User: The target is a helix-turn-helix domain-containing protein from Gammaproteobacteria.

Target sequence: MAVSIGMRKAYVYESLPATAKVLMDLLQMHWHNERPVAYGVREAAEKIGCNRNTACKAFKILQERGFINCANESLFNSKTGSKTREWRLTWMPFDYKNPSHKWEKWQPEK

Starting nanobody, numbered sequentially along the chain: QVQLQESGGGLVQAGGSLRLSCAASGSVTSKNWMGWYRQAPGKQREFVAISKPLGNEYAGSVKGRFTISRDNAKNTVYLQMNSLEPEDTAVYYCNVLIPFLHYWGQGTQVTVSA

Backbone model:
């Protein structure tokens, strides 16, 4: 049986840890066309219901697989005194640019 | 398994209006983000509009002229296009995001004459 593009797309997503899948949903809920998603490890850990190390790993695997790219360091937040990274979601459009779908090209042995 | 059927395209003079419809199968409009993209000849498919629970988003080139809406009872998404310009000429595709995968209709041609 020949491997199809659909089978590869399913593998890339389905092989993600459950925490990373939940993180994708959280990031998408905050998506806007004209700005990157500001979302940090602390908030992710709280919303997912996991420790910060697990949330950090979820961000890392999404980035490694090309689902998200770090857009820039966040602006300083005077209310919290912390930096929050900003993310581009590669399955979504952003600022008149088409989705890159970088995640579709990820392979386990990169 | 998800099926999307666009309708309402056609030929219209510049400055005119069209309303596109997208009938969806399987009750997807109430559960999912839905939107519209377009592709002009020789160009890449580009984002036009998306309907989300917390509000709608538009490409900068169509803000103020196009309005996305939905009717969950009819499982249908609409794109109201006003003040059409020749640059809006394209095949318009209905889209649904489930949960992050894009599914597409067959497209409907919109042609705006000068």
């Amino acid at each position: 049986m020949a491997v199809s593009i659909g089978m590869r797309k399913a593998y890339v997503y389905e092989s993600l840890p459950a925490t990373a899948k939940v993180l994708m949903d959280l990031l998408q809920m905050h998506w806007h066309n004209e700005r990157p998603v500001a979302y940090g490890v602390r908030e992710a850990a709280e919303k997912i219901g996991c420790n910060r190390n697990t949330a950090c790993k979820a961000f890392k695997i999404l980035q490694e697989r090309g689902f998200i790219n770090c857009a820039n360091e966040s602006l300083f937040n005077s209310k919290t005194g912390s930096k929050t990274r900003e993310w581009r979601l590669t399955w979504m459009p952003f600022d008149y640019k088409n989705p890159s779908h970088k995640w579709e090209k990820w392979q386990p042995e990169k | 398994q998800v099926q999307l059927q666009e309708s309402g395209g056609g030929l219209v003079q510049a400055g005119g209006s069209l309303r596109l419809s997208c009938a969806a199968s399987g009750s997807v409009t109430s559960k999912n983000w839905m939107g519209w993209y377009r592709q002009a000849p020789g160009k890449q498919r580009e984002f036009v509009a998306i309907s989300k629970p917390l509000g709608n988003e538009y490409a900068g080139s169509v803000k103020g002229r196009f309005t996305i809406s939905r009717d969950n009872a009819k499982n249908t998404v609409y794109l109201q296009m006003n003040s059409l310009e020749p640059e809006d000429t394209a095949v318009y595709y209905c889209n649904v995001l489930i949960p992050f995968l894009h599914y597409w209709g067959q497209g409907t041609q919109v042609t705006v004459s000068a």

Expert: All structures and binding outcomes here are computed predictions, not measurements.

User: Evaluate the effect of I50L on the binder's affinity for the target.

Expert: No discernible effect is predicted, so the starting design remains the incumbent, the best so far. Either side chain at this CDR2 position rests against target W31, although with leucine the binder's K52 stops packing on that ring.

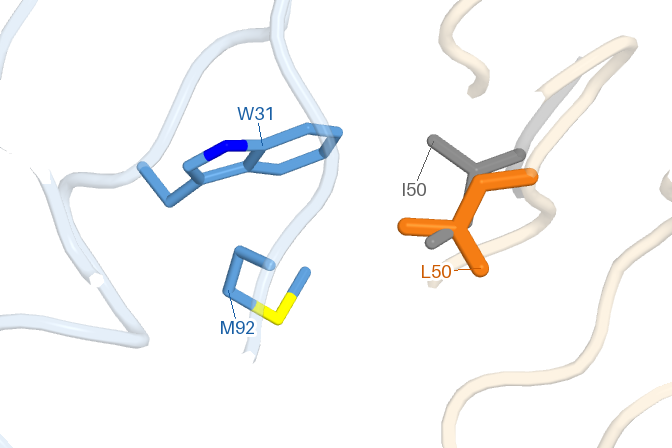
I50L near target W31 and M92, with the old side chain gray, the new one orange and target residues blue. Throughout, dashed lines are the polar contacts of just the one model drawn; the text counts only contacts that most of the models share.

User: Does I50V leave binding better or worse than the incumbent's?

Expert: Neither; predicted binding is about equal, and I50 stays. The smaller valine still reaches target W31, and binder E57 adds packing against target N33. The site appears to accept several branched hydrophobic shapes.

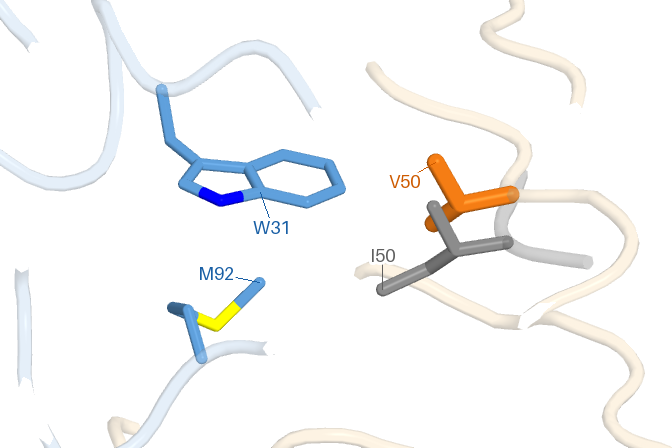
I50V beside target W31 and M92.

User: F100L would impair recognition of the target. True or false?

Expert: True, predicted recognition is greatly impaired. In CDR3, leucine meets the same target residues as phenylalanine: Y13, M24, F67, W91 and W103. It may fit this largely aromatic pocket less well, but the contacts alone don't explain the loss.

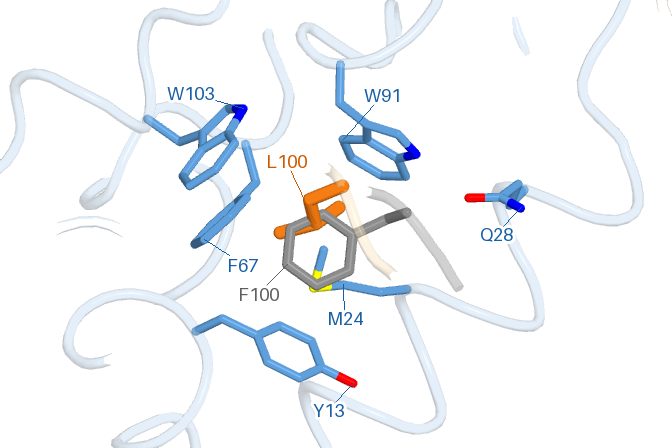
F100L among target Y13, M24, F67, W91 and W103.

User: How does L97S affect affinity?

Expert: Predicted affinity falls sharply. L97 in CDR3 lies against target M92, whereas the serine variant has no reliable bound pose. A small polar side chain probably cannot replace that hydrophobic contact.

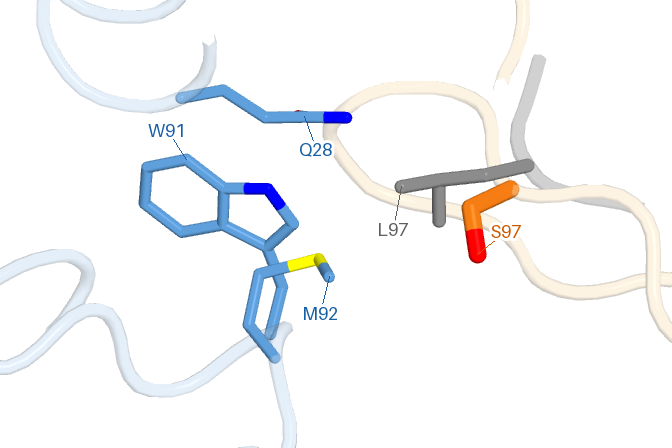
L97S with target Q28, W91 and M92.

User: Is binding better or worse with L97E?

Expert: Far worse, in the prediction. The binder can no longer be placed with confidence. Putting a carboxylate where leucine meets target M92 would plausibly strip water from a charge without giving it a partner.

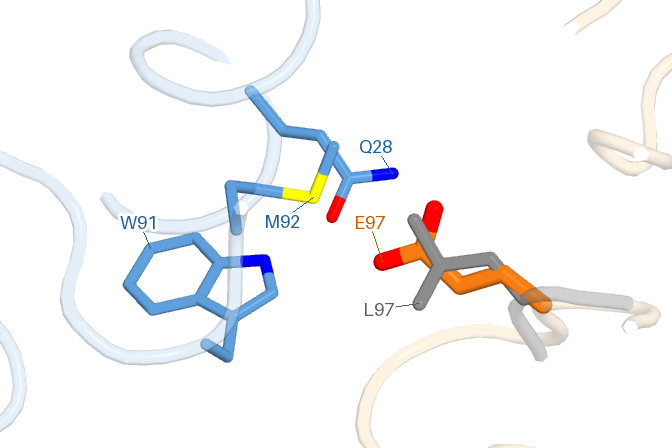
L97E laid onto the earlier design's pose, near target Q28, W91 and M92.

User: L97Y would impair recognition. True or false?

Expert: True, modelled recognition suffers badly, and no dependable pose emerges. Tyrosine offers ample nonpolar surface, so the trouble may be fitting its large, rigid ring into leucine's place beside target M92.

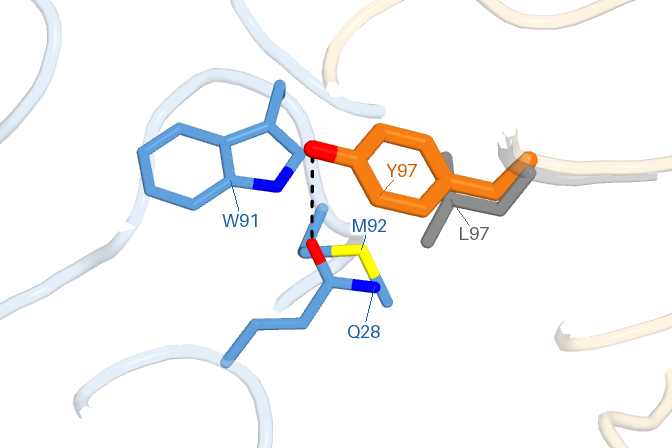
L97Y near target Q28, W91 and M92.

User: Evaluate the effect of Y58W on affinity.

Expert: Predicted affinity is essentially unchanged, and Y58 stays. Both rings at this CDR2 position only graze target N33, so the larger one seems to have little to gain.

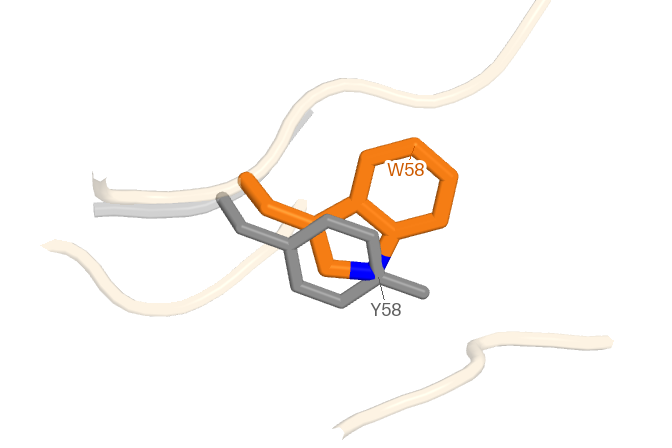
Y58W, with no target residue close enough to draw.

User: Tell me whether H102E leaves binding better or worse.

Expert: Binding is predicted to be much worse. H102 in CDR3 hydrogen-bonds to the backbone of target W91, while the variant's placement is uncertain. Histidine can donate a hydrogen bond and charged glutamate cannot, which may account for the difference.

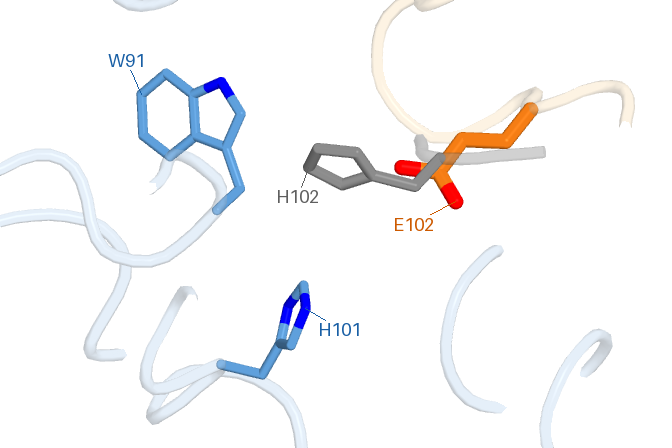
H102E beside target W91 and H101.

User: E57D would impair recognition. True or false?

Expert: False; predicted recognition improves, and E57D joins the incumbent. Like glutamate, aspartate at this CDR2 position packs against target W31 and H32 and hydrogen-bonds to H32 and the N33 backbone. With the contacts unchanged, the reason is unclear; the shorter side chain may give up less flexibility to make them.

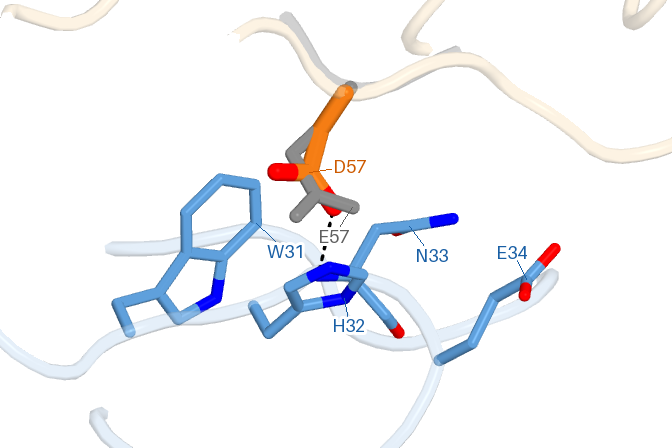
E57D against target W31, H32, N33 and E34.

User: What does D57L do to affinity?

Expert: Computed affinity drops steeply, so D57 stays. Leucine keeps contact with target W31 but loses H32 and the bond to N33. Elsewhere, binder Q44 loses its hydrogen bond to target N98, binder K52 its packing on target W31, and binder K63 its salt bridge to target E34. Removing the polar contacts may shift how the whole binder sits.

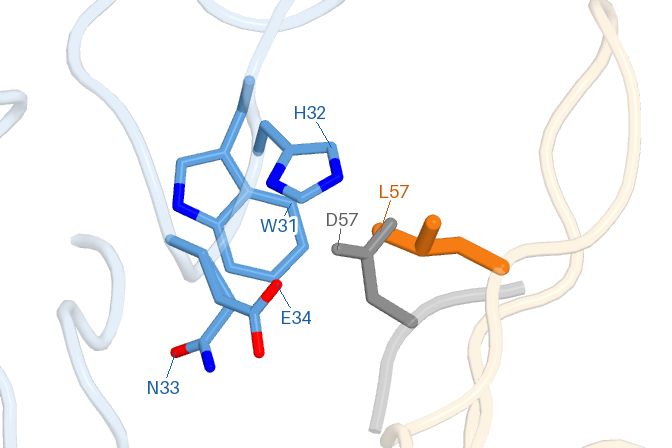
D57L against target W31, H32, N33 and E34.

User: Do D57Y, L101Y and H102R together leave binding better or worse?

Expert: Far worse, by prediction, with no trustworthy pose. The substitutions replace the carboxylate at target H32 and N33, the CDR3 leucine against target W103, and the histidine bonded to target W91. Each adds bulk, so crowding is plausible, but none can be singled out.

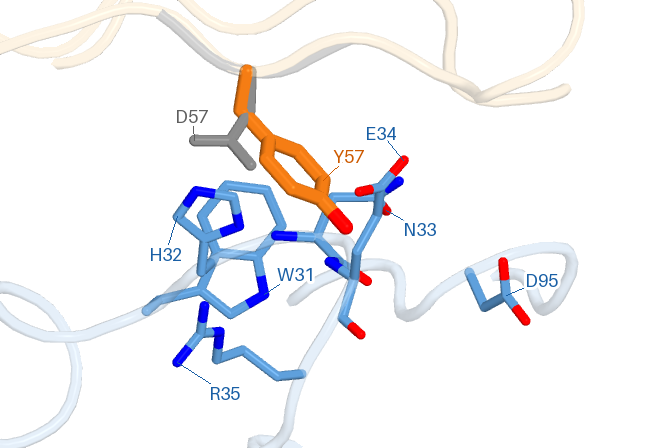
D57Y laid onto the earlier design's pose, near target W31, H32, N33 and E34.

User: Combining W33F, L97Y and L101Y would impair recognition. True or false?

Expert: True, a severe loss is predicted, and the binding arrangement is unresolved. In the incumbent, W33 in CDR1 contacts target Q28, M29, W31 and M92, while the leucines meet target M92 and W103. L97Y is already damaging alone and could suffice, so this trial says little about its companions.

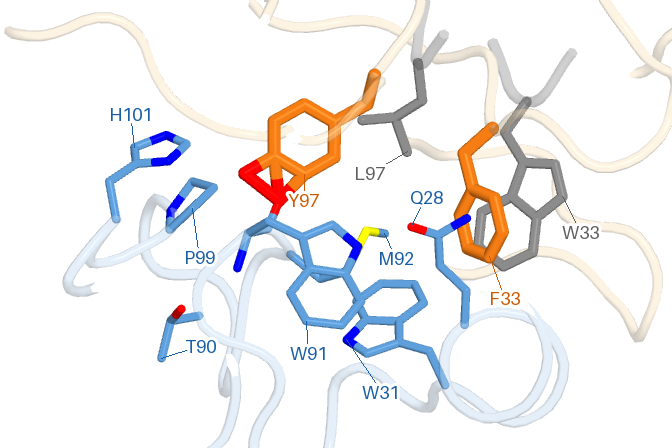
W33F and L97Y near target Q28, W31, W91 and M92.

User: Evaluate the combined effect of Y58H, L97S and F100I on affinity.

Expert: Expected affinity decreases greatly, and the binder finds no convincing placement. The changes affect a glancing contact with target N33 and E34, the packing on target M92, and the aromatic pocket. L97S could explain the result, given its effect alone, but the contributions aren't separated.

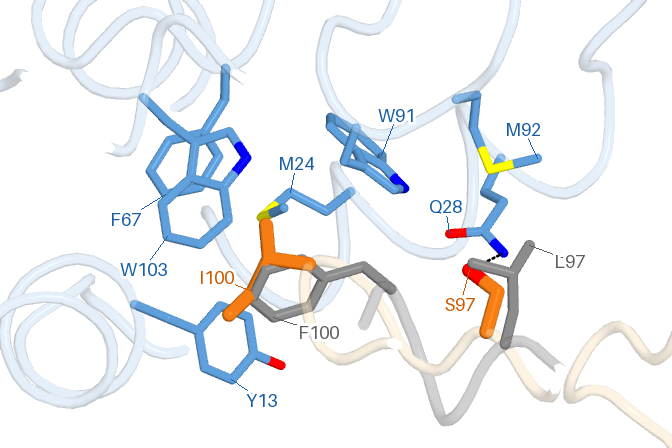
F100I and L97S among target Y13, F67, W91, M92 and W103.

User: Is binding better or worse with P99M in the binder?

Expert: Better, as modelled, and P99M is carried forward with E57D. This CDR3 position keeps its backbone hydrogen bond to target Q28 and gains packing against target Y13. Methionine's long, flexible side chain suits aromatic neighbours and probably reaches surface that proline cannot.

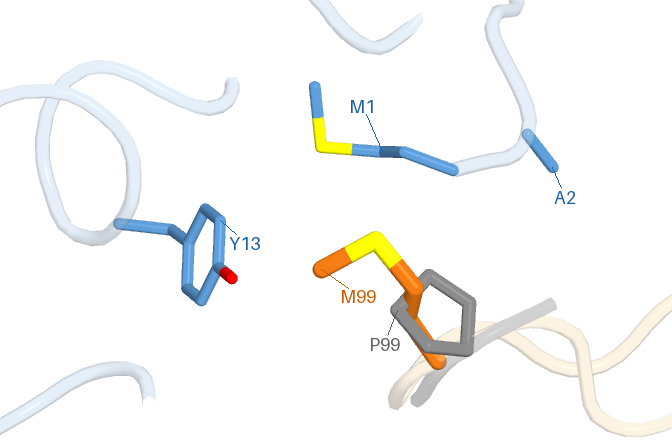
Binder P99M near target M1, A2 and Y13.

User: L97H would impair recognition. True or false?

Expert: True, predicted recognition is much poorer. Histidine still touches target M92, but binder M99 loses its backbone bond to target Q28. A flat, polar ring in leucine's place may displace the neighbouring stretch of CDR3.

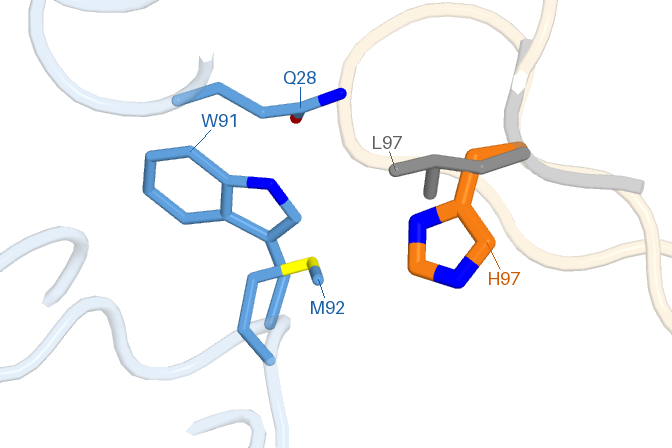
L97H with target Q28, W91 and M92.

User: How does Y58H alone affect affinity?

Expert: No clear change is predicted, and the incumbent stands. Histidine, like tyrosine, merely brushes target N33 and E34, consistent with a side chain that contributes little directly.

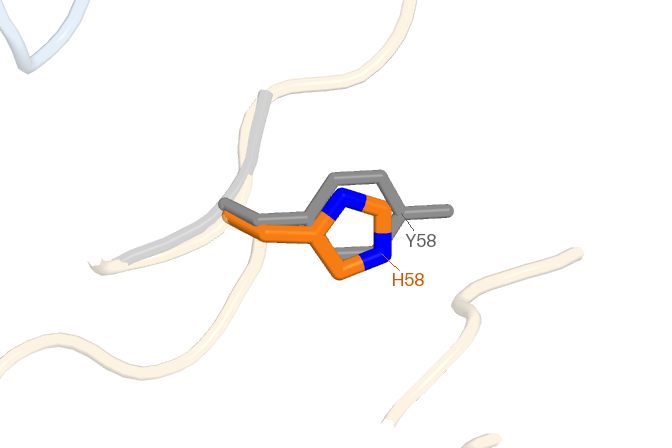
Y58H, with no target residue near enough to show.

User: Tell me whether binder Y103T leaves binding better or worse.

Expert: Predicted binding is worse, so Y103 stays. Neither residue at this CDR3 position holds a consistent contact with the target, so the interface doesn't explain it. Tyrosine might help support the loop's shape.

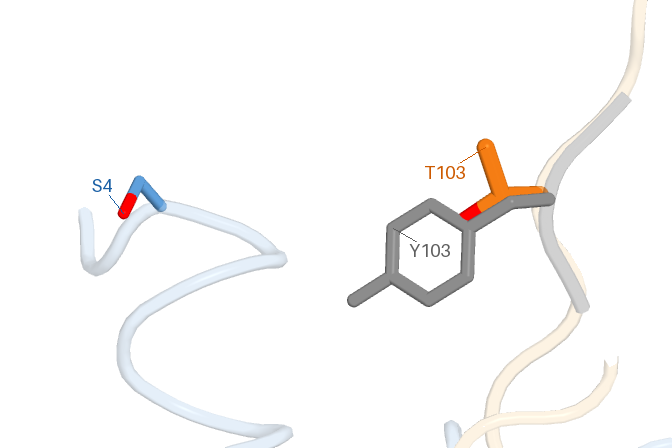
Binder Y103T near target S4.

User: Combining W33F, Y58P and F100P would impair recognition. True or false?

Expert: False; recognition is predicted to improve, and all three enter the incumbent. Binder F33 keeps target Q28 and M92 but gives up M29 and W31. Binder P58 has no lasting target contact, and P100 keeps target Y13, F67, W91 and W103 while losing M24.

The framework contacts change too. Binder Y37 now meets target P99, and binder F47 trades target W31 and N33 for packing on Y96 and a backbone hydrogen bond to N98. Binder Q44 loses its bond to target N98. The smaller side chains may let the framework settle more favorably against this target loop, though no single substitution can take the credit.

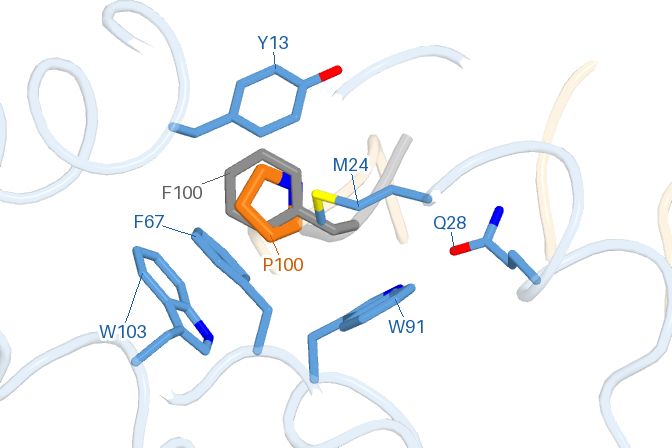
F100P among target Y13, M24, F67, W91 and W103.

User: Evaluate the effect of L97F on affinity.

Expert: Predicted affinity decreases substantially, and L97 stays. Leucine now nestles against target W91 and M92, whereas phenylalanine only skims them, and binder P100 loses target F67 and W91. Hydrophobicity alone seems insufficient: the ring may lever CDR3 away from its pocket.

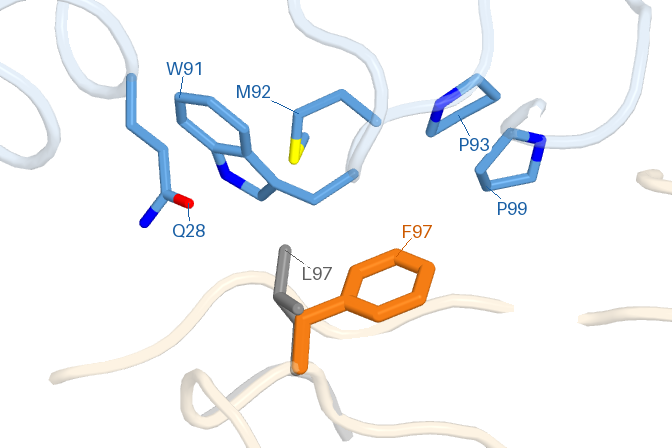
L97F near target Q28, W91, M92 and P93.

User: Which design is best overall?

Expert: The one carrying W33F, E57D, Y58P, P99M and F100P. It is predicted to bind far better than the starting design, with a confidently modelled interface.

Final sequence: QVQLQESGGGLVQAGGSLRLSCAASGSVTSKNFMGWYRQAPGKQREFVAISKPLGNDPAGSVKGRFTISRDNAKNTVYLQMNSLEPEDTAVYYCNVLIMPLHYWGQGTQVTVSA

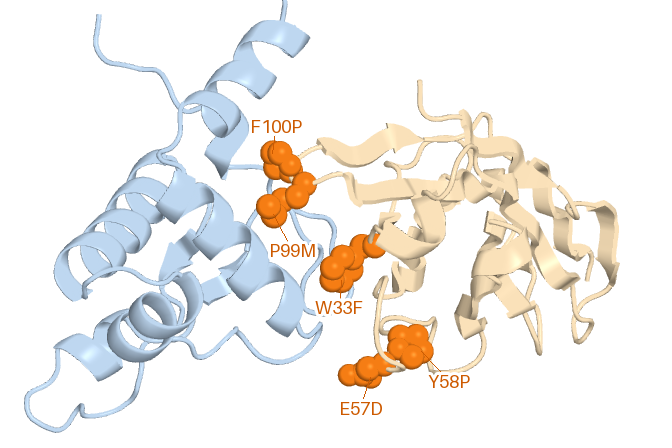
The final complex, with the target pale blue, the binder pale orange and side chains that differ from the start as orange spheres.

User: What does this target want from a binder?

Expert: The predictions favor a closely fitted, hydrophobic CDR3. They prefer leucine at binder position 97, against target W91 and M92, and methionine at 99, which in the final design lies along target Y13, M24, D25, Q28 and W91. Binder position 100 occupies the aromatic pocket, where phenylalanine beats leucine and proline works in the later design alongside M99, F33 and P58. Binder L101 covers target W103, and binder H102 bonds to the target's W91 backbone.

Around this core, the favored design has an aromatic residue at binder position 33 against target Q28 and M92, and a branched hydrophobic one at 50, which joins binder K52 and A59 around target W31. Framework residues Y37, R45 and F47 hold the target loop from P93 to P99 through packing and backbone hydrogen bonds. Aspartate is preferred at binder position 57, although it is not among the final pose's main contacts, and position 58 is tolerant.

The predictions argue against polar, charged or aromatic replacements for binder L97, leucine at 57 or 100, glutamate at 102 and threonine at 103.